# Minibinder against an Arabidopsis NYN domain protein: interface notes

The target is an NYN domain-containing protein from Arabidopsis, possibly one domain of a longer chain. The binder is a 70-residue minibinder made of three helices.

Target sequence: MTGDVKEGKISVLWDLTDFPVPEGRSIRAIVGSVLARKGYTGEISIKAYGETTNPYPPEDGFTFVHNSDKYWRLNRILVDICLWSLDSPAPYEGPATLMVVAKNIEERSEFVAVIQNLKASGYNTIFVVPDGYSPYGVPIPKVNLAWYWKSLLEGGEPIPDLELQGILLRVKQHETNVF

Starting binder sequence: MKEQANELIREYREIADKIADASSKYSDEEIREIIFSILYNLLNQLKSRGLISDEHYEHYKNLLDSIAKA

Predicted structure:
């Protein structure tokens, strides 16, 4: 077994317009608790994206990107993932973890390709499933871990592995045997 | 050498930030083209300056190629 992937640095990319943080809570507090419980002890850096100005005080390892256009925030997230992968060459310099908290990632083929290729290349990848997700809709990217949004907010457990695999299989056509 | 690579990546990140801010009028396809141009240029700069090994270069080139096809 190579170096423990759970000790590597963690990058969190969070669209606050898609997934608003409750008043009095912080992104770091929410992700820190659930990730630590799963053994992810590496340094966490956060980049948040939103329609309004940054509501948080300055913090090391935290960057805020203001943009009111949803498509521009998605494009910026794509750029940030690619640049981050160059900064964090997991196959060669040790493990790294990417957590993406944004809606409509699964609807963009380039995002699905990035996330799945990073996972195949040895990066640890984490996704958040929004409330109201339909397993008959657009497939969820193949990732290592995922949380339902409500579970993440409550500090709960990730989607169990067997359930996660079932969600991926249920959105793929090979499970549909309708005459 | 690592510090030189990080400085170059930071410079390209700043370019990407400016393009994202200025490109609100462009289509998703145009933004993707600009993004890939920036990333390929950065990767080639890292290689030409000896700041990335041939093995790392091929790995990231394959990643970018797979994204471009999607």
């Amino acid at each position: 077994m190579t170096g423990d992937v759970k000790e590597g640095k963690i990058s969190v990319l969070w669209d606050l317009t898609d997934f608003p943080v409750p008043e009095g809570r912080s992104i770091r507090a929410i992700v820190g608790s659930v990730l630590a419980r799963k053994g992810y002890t590496g340094e966490i850096s956060i980049k948040a994206y939103g329609e309004t100005t940054n509501p948080y005080p300055p913090e090391d390892g935290f960057t805020f990107v203001h943009n009111s256009d949803k498509y521009w925030r998605l494009n910026r997230i794509l750029v940030d993932i690619c640049l981050w992968s160059l900064d964090s060459p997991a196959p060669y310099e040790g493990p790294a973890t990417l957590m993406v908290v944004a809606k409509n990632i699964e609807e963009r083929s380039e995002f699905v390709a990035v996330i799945q290729n990073l996972k195949a290349s040895g990066y640890n990848t984490i996704f958040v499933v929004p409330d109201g997700y339909s397993p008959y809709g657009v497939p969820i990217p193949k990732v290592n871990l995922a949380w339902y949004w409500k579970s993440l907010l409550e500090g709960g457990e990730p989607i169990p592995d067997l359930e996660l695999q079932g969600i991926l299989l249920r959105v793929k056509q090979h499970e549909t045997n309708v005459f | 050498m690592k510090e030189q690579a990080n400085e170059l990546i930071r410079e390209y990140r700043e370019i990407a930030d400016k393009i994202a801010d200025a490109s609100s009028k462009y289509s998703d396809e145009e933004i993707r083209e600009i993004i890939f141009s920036i990333l390929y240029n950065l990767l080639n700069q890292l290689k030409s300056r000896g700041l990335i090994s041939d093995e790392h270069y091929e790995h990231y080139k394959n990643l970018l190629d797979s994204i471009a096809k999607a």

No one has tested binding here: every structure and every effect below is the output of a prediction model, not a measurement.

## The target site

The site on the target mixes several surfaces. L78, V79, C82, L83 and L86 form a greasy strip, with V114 and L118 offering more nonpolar surface. Y71, W72 and Y92 are aromatic. D80, D87, E93 and E110 carry negative charge, while K47, R76 and R108 carry positive charge. Each mutant below is compared with the incumbent, the best design so far, which at first is the starting binder.

## The start of helix 1 and the start of helix 3

The first mutant carries K2R, near the beginning of the binder's helix 1. The model does not place the starting binder reliably, so the old contacts of K2 are unknown. The calculation rates the substitution as neutral, and the incumbent stays. In the mutant, R2 lies against the target's D87 and hydrogen-bonds to its backbone. Lysine and arginine are both positive, which may be why the swap matters little.

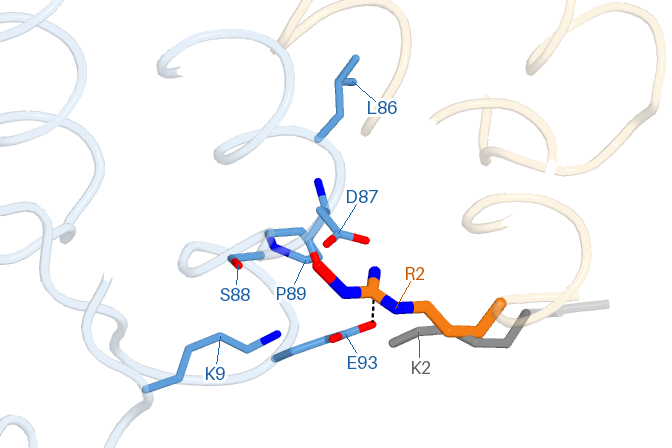
Close-up of K2R with the target's K9, L86, D87, S88, P89 and E93; the old side chain is gray, the new one orange and the target's residues blue. These views use one predicted model apiece and draw its polar contacts as dashes; a bond that most other predictions lack is treated as absent in the text.

The next mutant pairs K2R with Y60V, early in helix 3. What Y60 touches is likewise unknown. The pair is favored by the calculation, and both substitutions are carried forward. R2 now hydrogen-bonds to the backbone of the target's L86 and D87, and V60 sits against S85 and L86. Because K2R alone is neutral, the gain plausibly depends on Y60V, whose small nonpolar side chain suits L86.

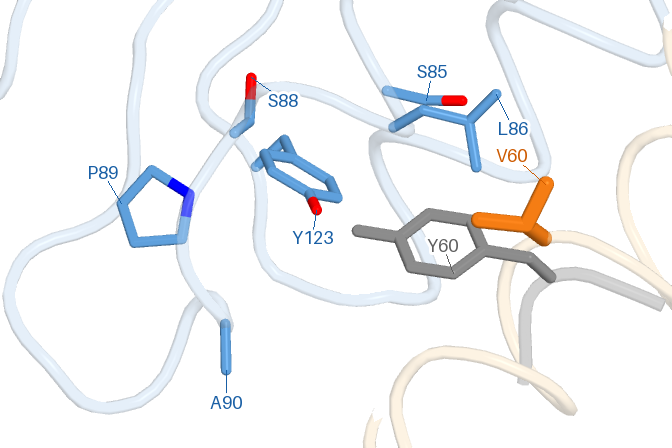
Close-up of Y60V with the target's S85, L86, S88, P89, A90 and Y123.

## The middle of the helices and the 52 loop

D21F, I35Y and I52W come together. In the incumbent, D21 on helix 1 forms a salt bridge with the target's R76, I35 on helix 2 rests against V79, and I52 in the loop only grazes L86. The mutant is disfavored by the calculation and is dropped. It has no reliable pose, so there are no new contacts to read. Phenylalanine cannot replace the charge that D21 offers R76, which may contribute, but the three effects cannot be separated.

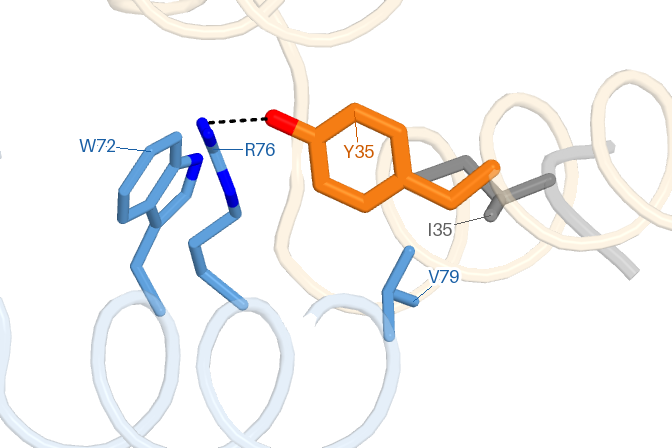
Close-up of I35Y with the target's W72, R76 and V79.

## Helix 3 against V114 and L118

A5R and L63V are tried as a pair. A5, on helix 1, has no lasting contact with the target; L63, on helix 3, nestles against V114 and L118. The pair is predicted to be harmful, and the incumbent stays. Again no trustworthy pose emerges. Valine offers less nonpolar surface than leucine, a possible cause, though A5R may share the blame.

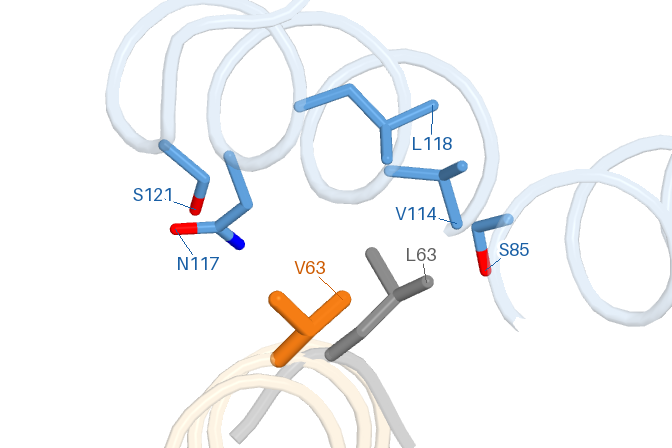
Close-up of L63V with the target's S85, V114, N117, L118 and S121.

L63S then arrives with I67V, one turn further along helix 3, where I67 touches the target's L78 and V114. This mutant too is disfavored, and neither substitution is kept. The model gives no dependable placement. Both changes shrink nonpolar side chains, and serine is polar as well, so a weaker greasy contact is a reasonable inference for the pair.

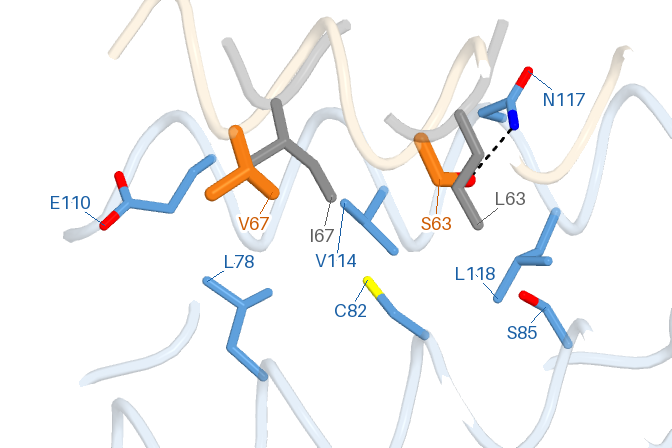
Close-up of L63S and I67V with the target's L78, C82, S85, E110, V114, N117 and L118.

## Helix 1 beside W72 and R76

The next mutant combines A20L with L42A. A20, on helix 1, meets the target's W72 and R76, while L42, on helix 2, leans on L86. The calculation favors the pair, and both changes join the incumbent. L20 keeps its neighbors and adds N75; A42 now just brushes L86. Elsewhere, the binder's I9 gains L83 and R13 settles along R76, while the salt bridges from R13 to D87 and from D21 to R76 disappear. The larger nonpolar side chain at 20 probably covers W72 better, but the share due to L42A is unknown.

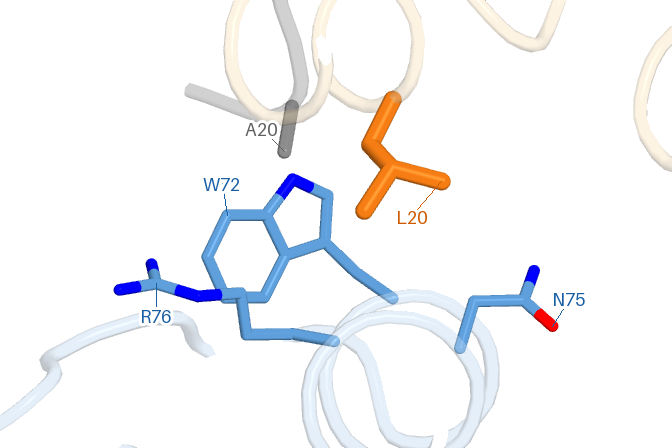
Close-up of A20L with the target's W72, N75 and R76.

I9V changes a single residue on helix 1, where I9 sits against the target's L83, L86 and D87. It is predicted to be harmful, and I9 stays. V9 still meets L83 and L86 but no longer D87. The binder's R13 regains a salt bridge with D87, while I35 leaves N75. The likely cost is the smaller nonpolar surface of valine.

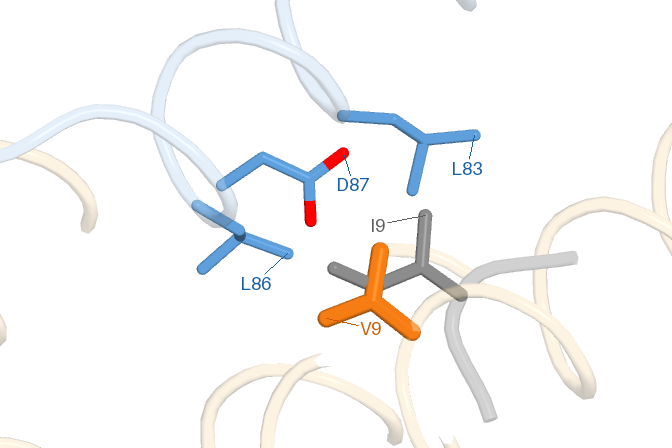
Close-up of I9V with the target's L83, L86 and D87.

## Helix 2 at E110 and helix 3 at N117

R32A is paired with S66T. R32, on helix 2, forms a salt bridge with the target's E110; S66, on helix 3, hydrogen-bonds to N117. The calculation disfavors the mutant, which is set aside. A32 has no stable contact, whereas T66 keeps its hydrogen bond and also touches N117 more broadly. The binder's H59 gains P91 and I35 loses N75. Losing the charge pair with E110 is the likeliest cause, although S66T is not tested alone.

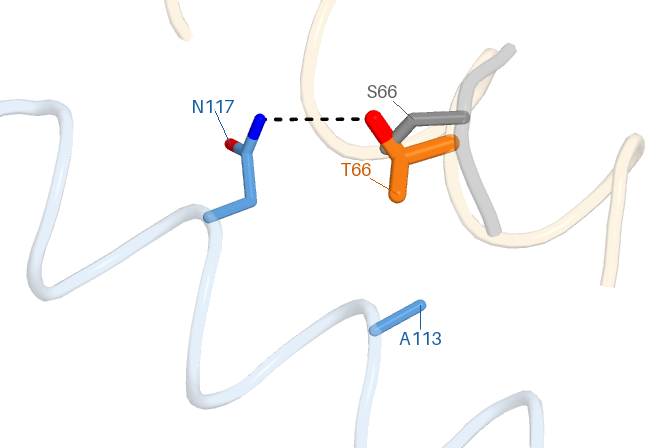
Close-up of S66T with the target's A113 and N117.

L63E returns to helix 3 as a lone substitution. In the incumbent, L63 rests on the target's V114, N117 and L118. The change is predicted to be harmful and is not kept. E63 makes only loose contact with S85, N117, L118, S121 and Y123. A negatively charged side chain is probably a poor substitute for leucine beside nonpolar V114 and L118.

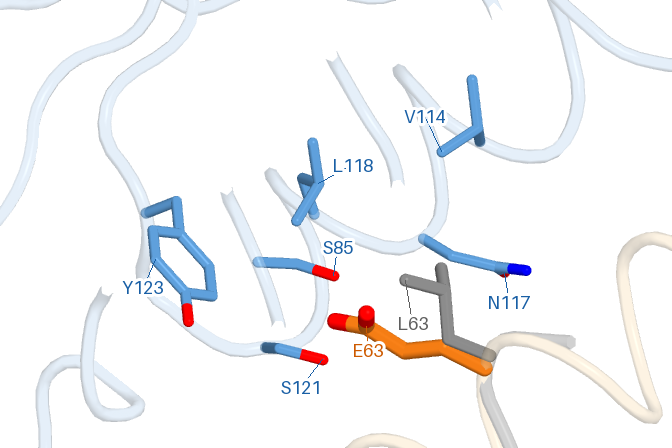
Close-up of L63E with the target's S85, V114, N117, L118, S121 and Y123.

## Positions 20, 60 and 13

L20W comes with V60I. L20 lies along the target's W72, N75 and R76, and V60 along S85 and L86. The pair is strongly disfavored, so L20 and V60 remain. Locally little seems missing: W20 even adds V79, and I60 keeps both of its neighbors. Other contacts go, however: D28's hydrogen bond to Y71, R32's salt bridge with E110, and I35's touch on N75. The added bulk may disturb the fit, but which substitution does so is unclear.

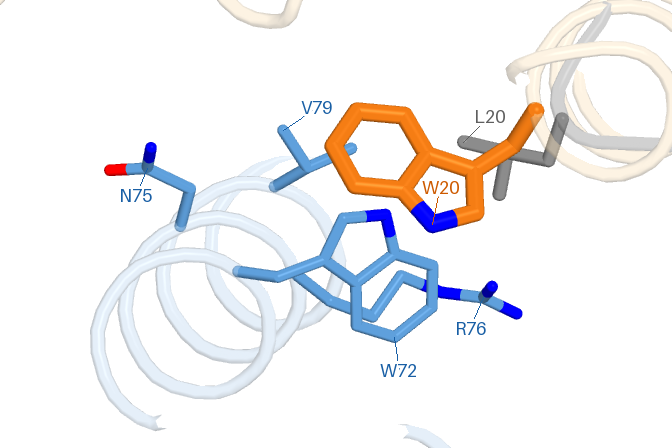
Close-up of L20W with the target's W72, N75, R76 and V79, the old binder laid onto the new pose.

R13H is joined by L20I. R13, on helix 1, forms a salt bridge with the target's D80 and lies against R76 and L83, despite the like charges of K47 and R76 nearby. The mutant is disfavored by the calculation and is dropped. H13 touches only L83, and I20 keeps W72 and R76 but not N75. I9 also loses L83, and I35 loses N75. The missing salt bridge with D80 is a plausible cause, with L20I a possible contributor.

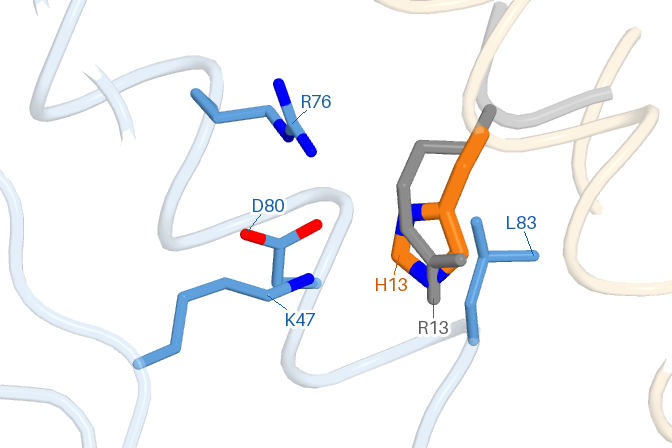
Close-up of R13H with the target's K47, R76, D80 and L83.

## Helix 2 over C82

L39V is a lone substitution on helix 2, where L39 contacts the target's C82 and L83. The calculation strongly favors it, and V39 enters the incumbent. V39 itself keeps only C82. Around it, the binder's D17 gains W72, I35 gains L78 and H59 gains P91, while L63 loses V114 and L64 loses C82. A smaller side chain may let the helices sit better, but the contacts do not clearly account for so large an effect.

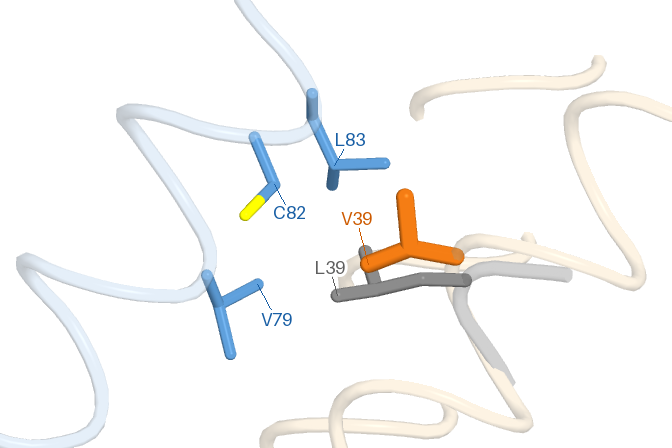
Close-up of L39V with the target's V79, C82 and L83.

## The charged face of helix 1

R13F now tests position 13 by itself. R13 still bridges to the target's D80 and rests on R76 and L83, with K47 close by. The substitution is predicted to be severely harmful, and R13 stays. F13 meets D80 and L83. L20 gains a hydrogen bond from its own backbone to W72, I31 reaches N75 and L63 reaches V114, but I9 loses L83, A16 loses V79 and D17 loses W72. Phenylalanine has no charge to pair with D80, the likeliest reason.

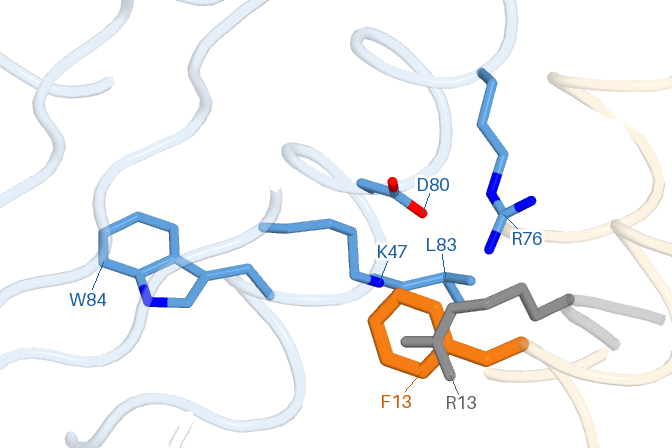
Close-up of R13F with the target's K47, R76, D80, L83 and W84.

D17N, one turn along helix 1, is also made alone. D17 touches the target's W72 and R76 and forms a salt bridge with R76. The calculation disfavors the change, and D17 is retained. N17 still hydrogen-bonds to R76, but it is neutral, so the attraction between opposite charges is probably what is missed.

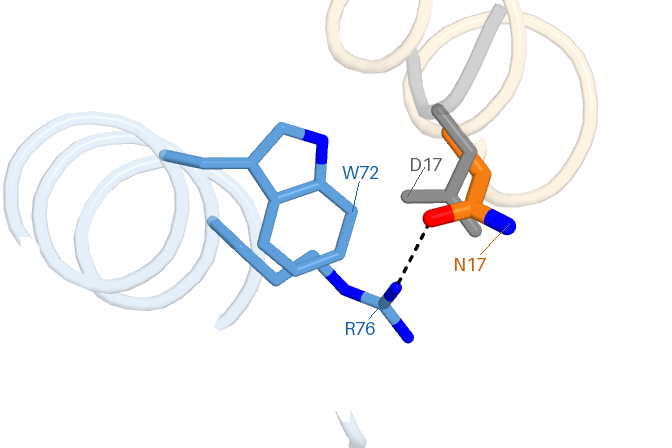
Close-up of D17N with the target's W72 and R76.

## The acidic edge near D87 and E93, and helix 3

Three arginines arrive together: A5R, E55R and L63R. A5 has no steady partner on the target, E55 lies against Y92, and L63 lies against N117 and L118. The mutant is favored by the calculation, and all three are carried forward. R5 forms salt bridges with D87 and E93, hydrogen-bonds to the backbone of D87 and touches P89. R55 stays on Y92, and R63 stays on N117 and L118. R2 gains a salt bridge with E93. H56 gains P89 and Y92 but gives up hydrogen bonds to the backbone of S85 and S88, and R13 leaves L83. Positive charge near D87 and E93 is a likely source of the gain, though no substitution is isolated.

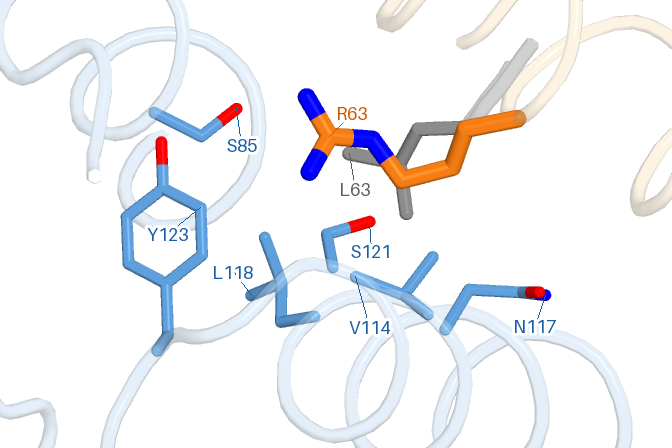
Close-up of L63R with the target's S85, V114, N117, L118, S121 and Y123.

## Positions 13, 23 and 59

R13W, S23Y and H59N are combined next. R13 pairs with the target's D80 and lies along R76, S23 barely meets Y71, and H59 contacts Y92 and S121, with a hydrogen bond to S121. The mutant is strongly disfavored and goes no further. No reliable pose remains to show new contacts. Tryptophan cannot replace the positive charge facing D80, which may explain part of the loss; the rest cannot be assigned.

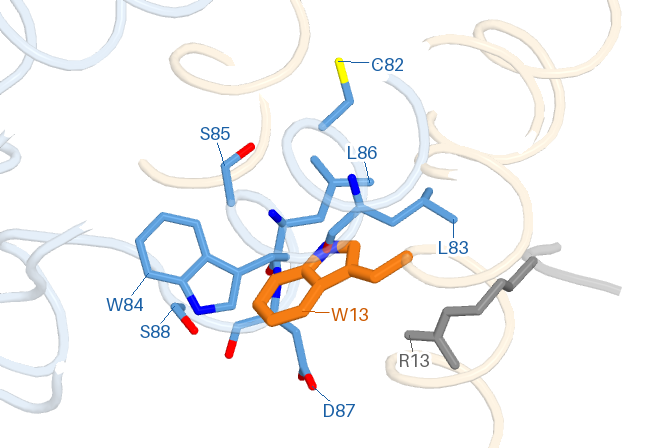
Close-up of R13W with the target's C82, L83, W84, S85, L86, D87 and S88, the variant laid onto the earlier design's pose.

## Positions 20 and 35

L20M is paired with I35V. L20 covers the target's W72, N75 and R76, and I35 covers N75, L78 and V79. The pair is predicted to be severely harmful, and the incumbent stands. M20 keeps all three neighbors, while V35 keeps L78 and V79 but loses N75, which I31 picks up. R63 loses L118. These modest shifts do not explain the size of the effect.

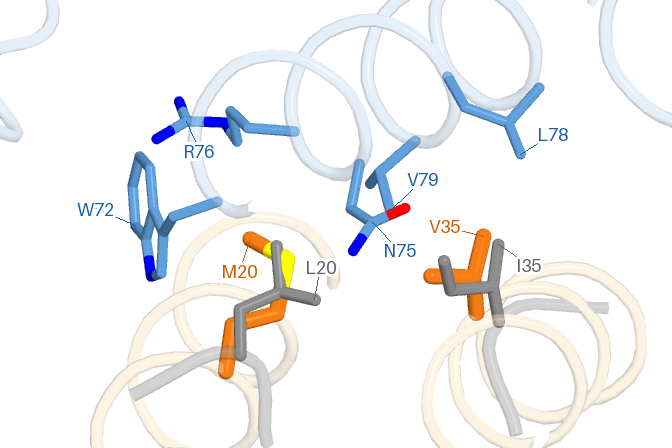
Close-up of L20M and I35V with the target's W72, N75, R76, L78 and V79.

## The resulting design

The overall best is the mutant that brought in A5R, E55R and L63R, on top of K2R, Y60V, A20L, L42A and L39V. It is strongly favored over the starting binder, and the model places it with confidence.

Final binder sequence: MREQRNELIREYREIADKILDASSKYSDEEIREIIFSIVYNALNQLKSRGLISDRHYEHVKNRLDSIAKA

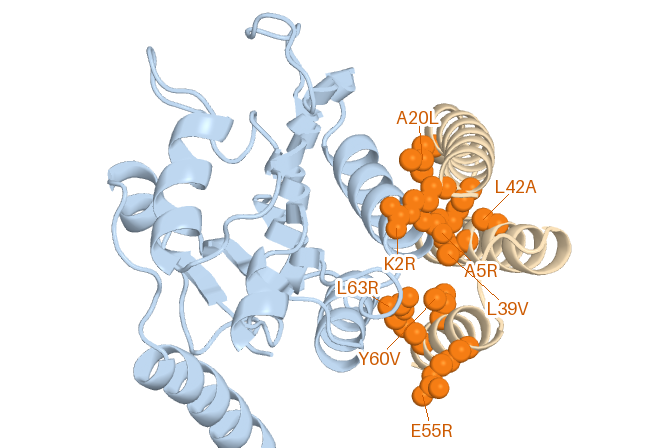
The whole final complex, with the target pale blue, the binder pale orange and the side chains that differ from the start shown as orange spheres.

## What this target wants from a binder

The predictions favor a charged and greasy helix 1. Position 13 wants arginine facing the target's D80: phenylalanine fails alone, and histidine and tryptophan fail in combinations. Position 17 wants aspartate for R76, and position 9 wants isoleucine over valine against L83 and L86. At 20, leucine is the best choice seen beside W72, though every test there came with another change. Arginines at 2 and 5 suit the acidic edge at D87 and E93, but A5R appears in both a favored and a disfavored combination.

On helix 2, valine at 39 has the clearest support. Isoleucine at 35, against L78 and V79, and arginine at 32, facing E110, look worth keeping, with less certainty because their replacements were never tested alone. On helix 3, valine at 60 suits L86. Position 63 is subtler: glutamate is disfavored alone, valine and serine are disfavored in pairs, and arginine is accepted within a favored trio, so nonpolar character is not the only workable choice.

What to avoid, on these predictions, is removing charges that face D80 or R76, trimming I9, and assuming that a bulkier side chain or an extra local contact makes a better binder.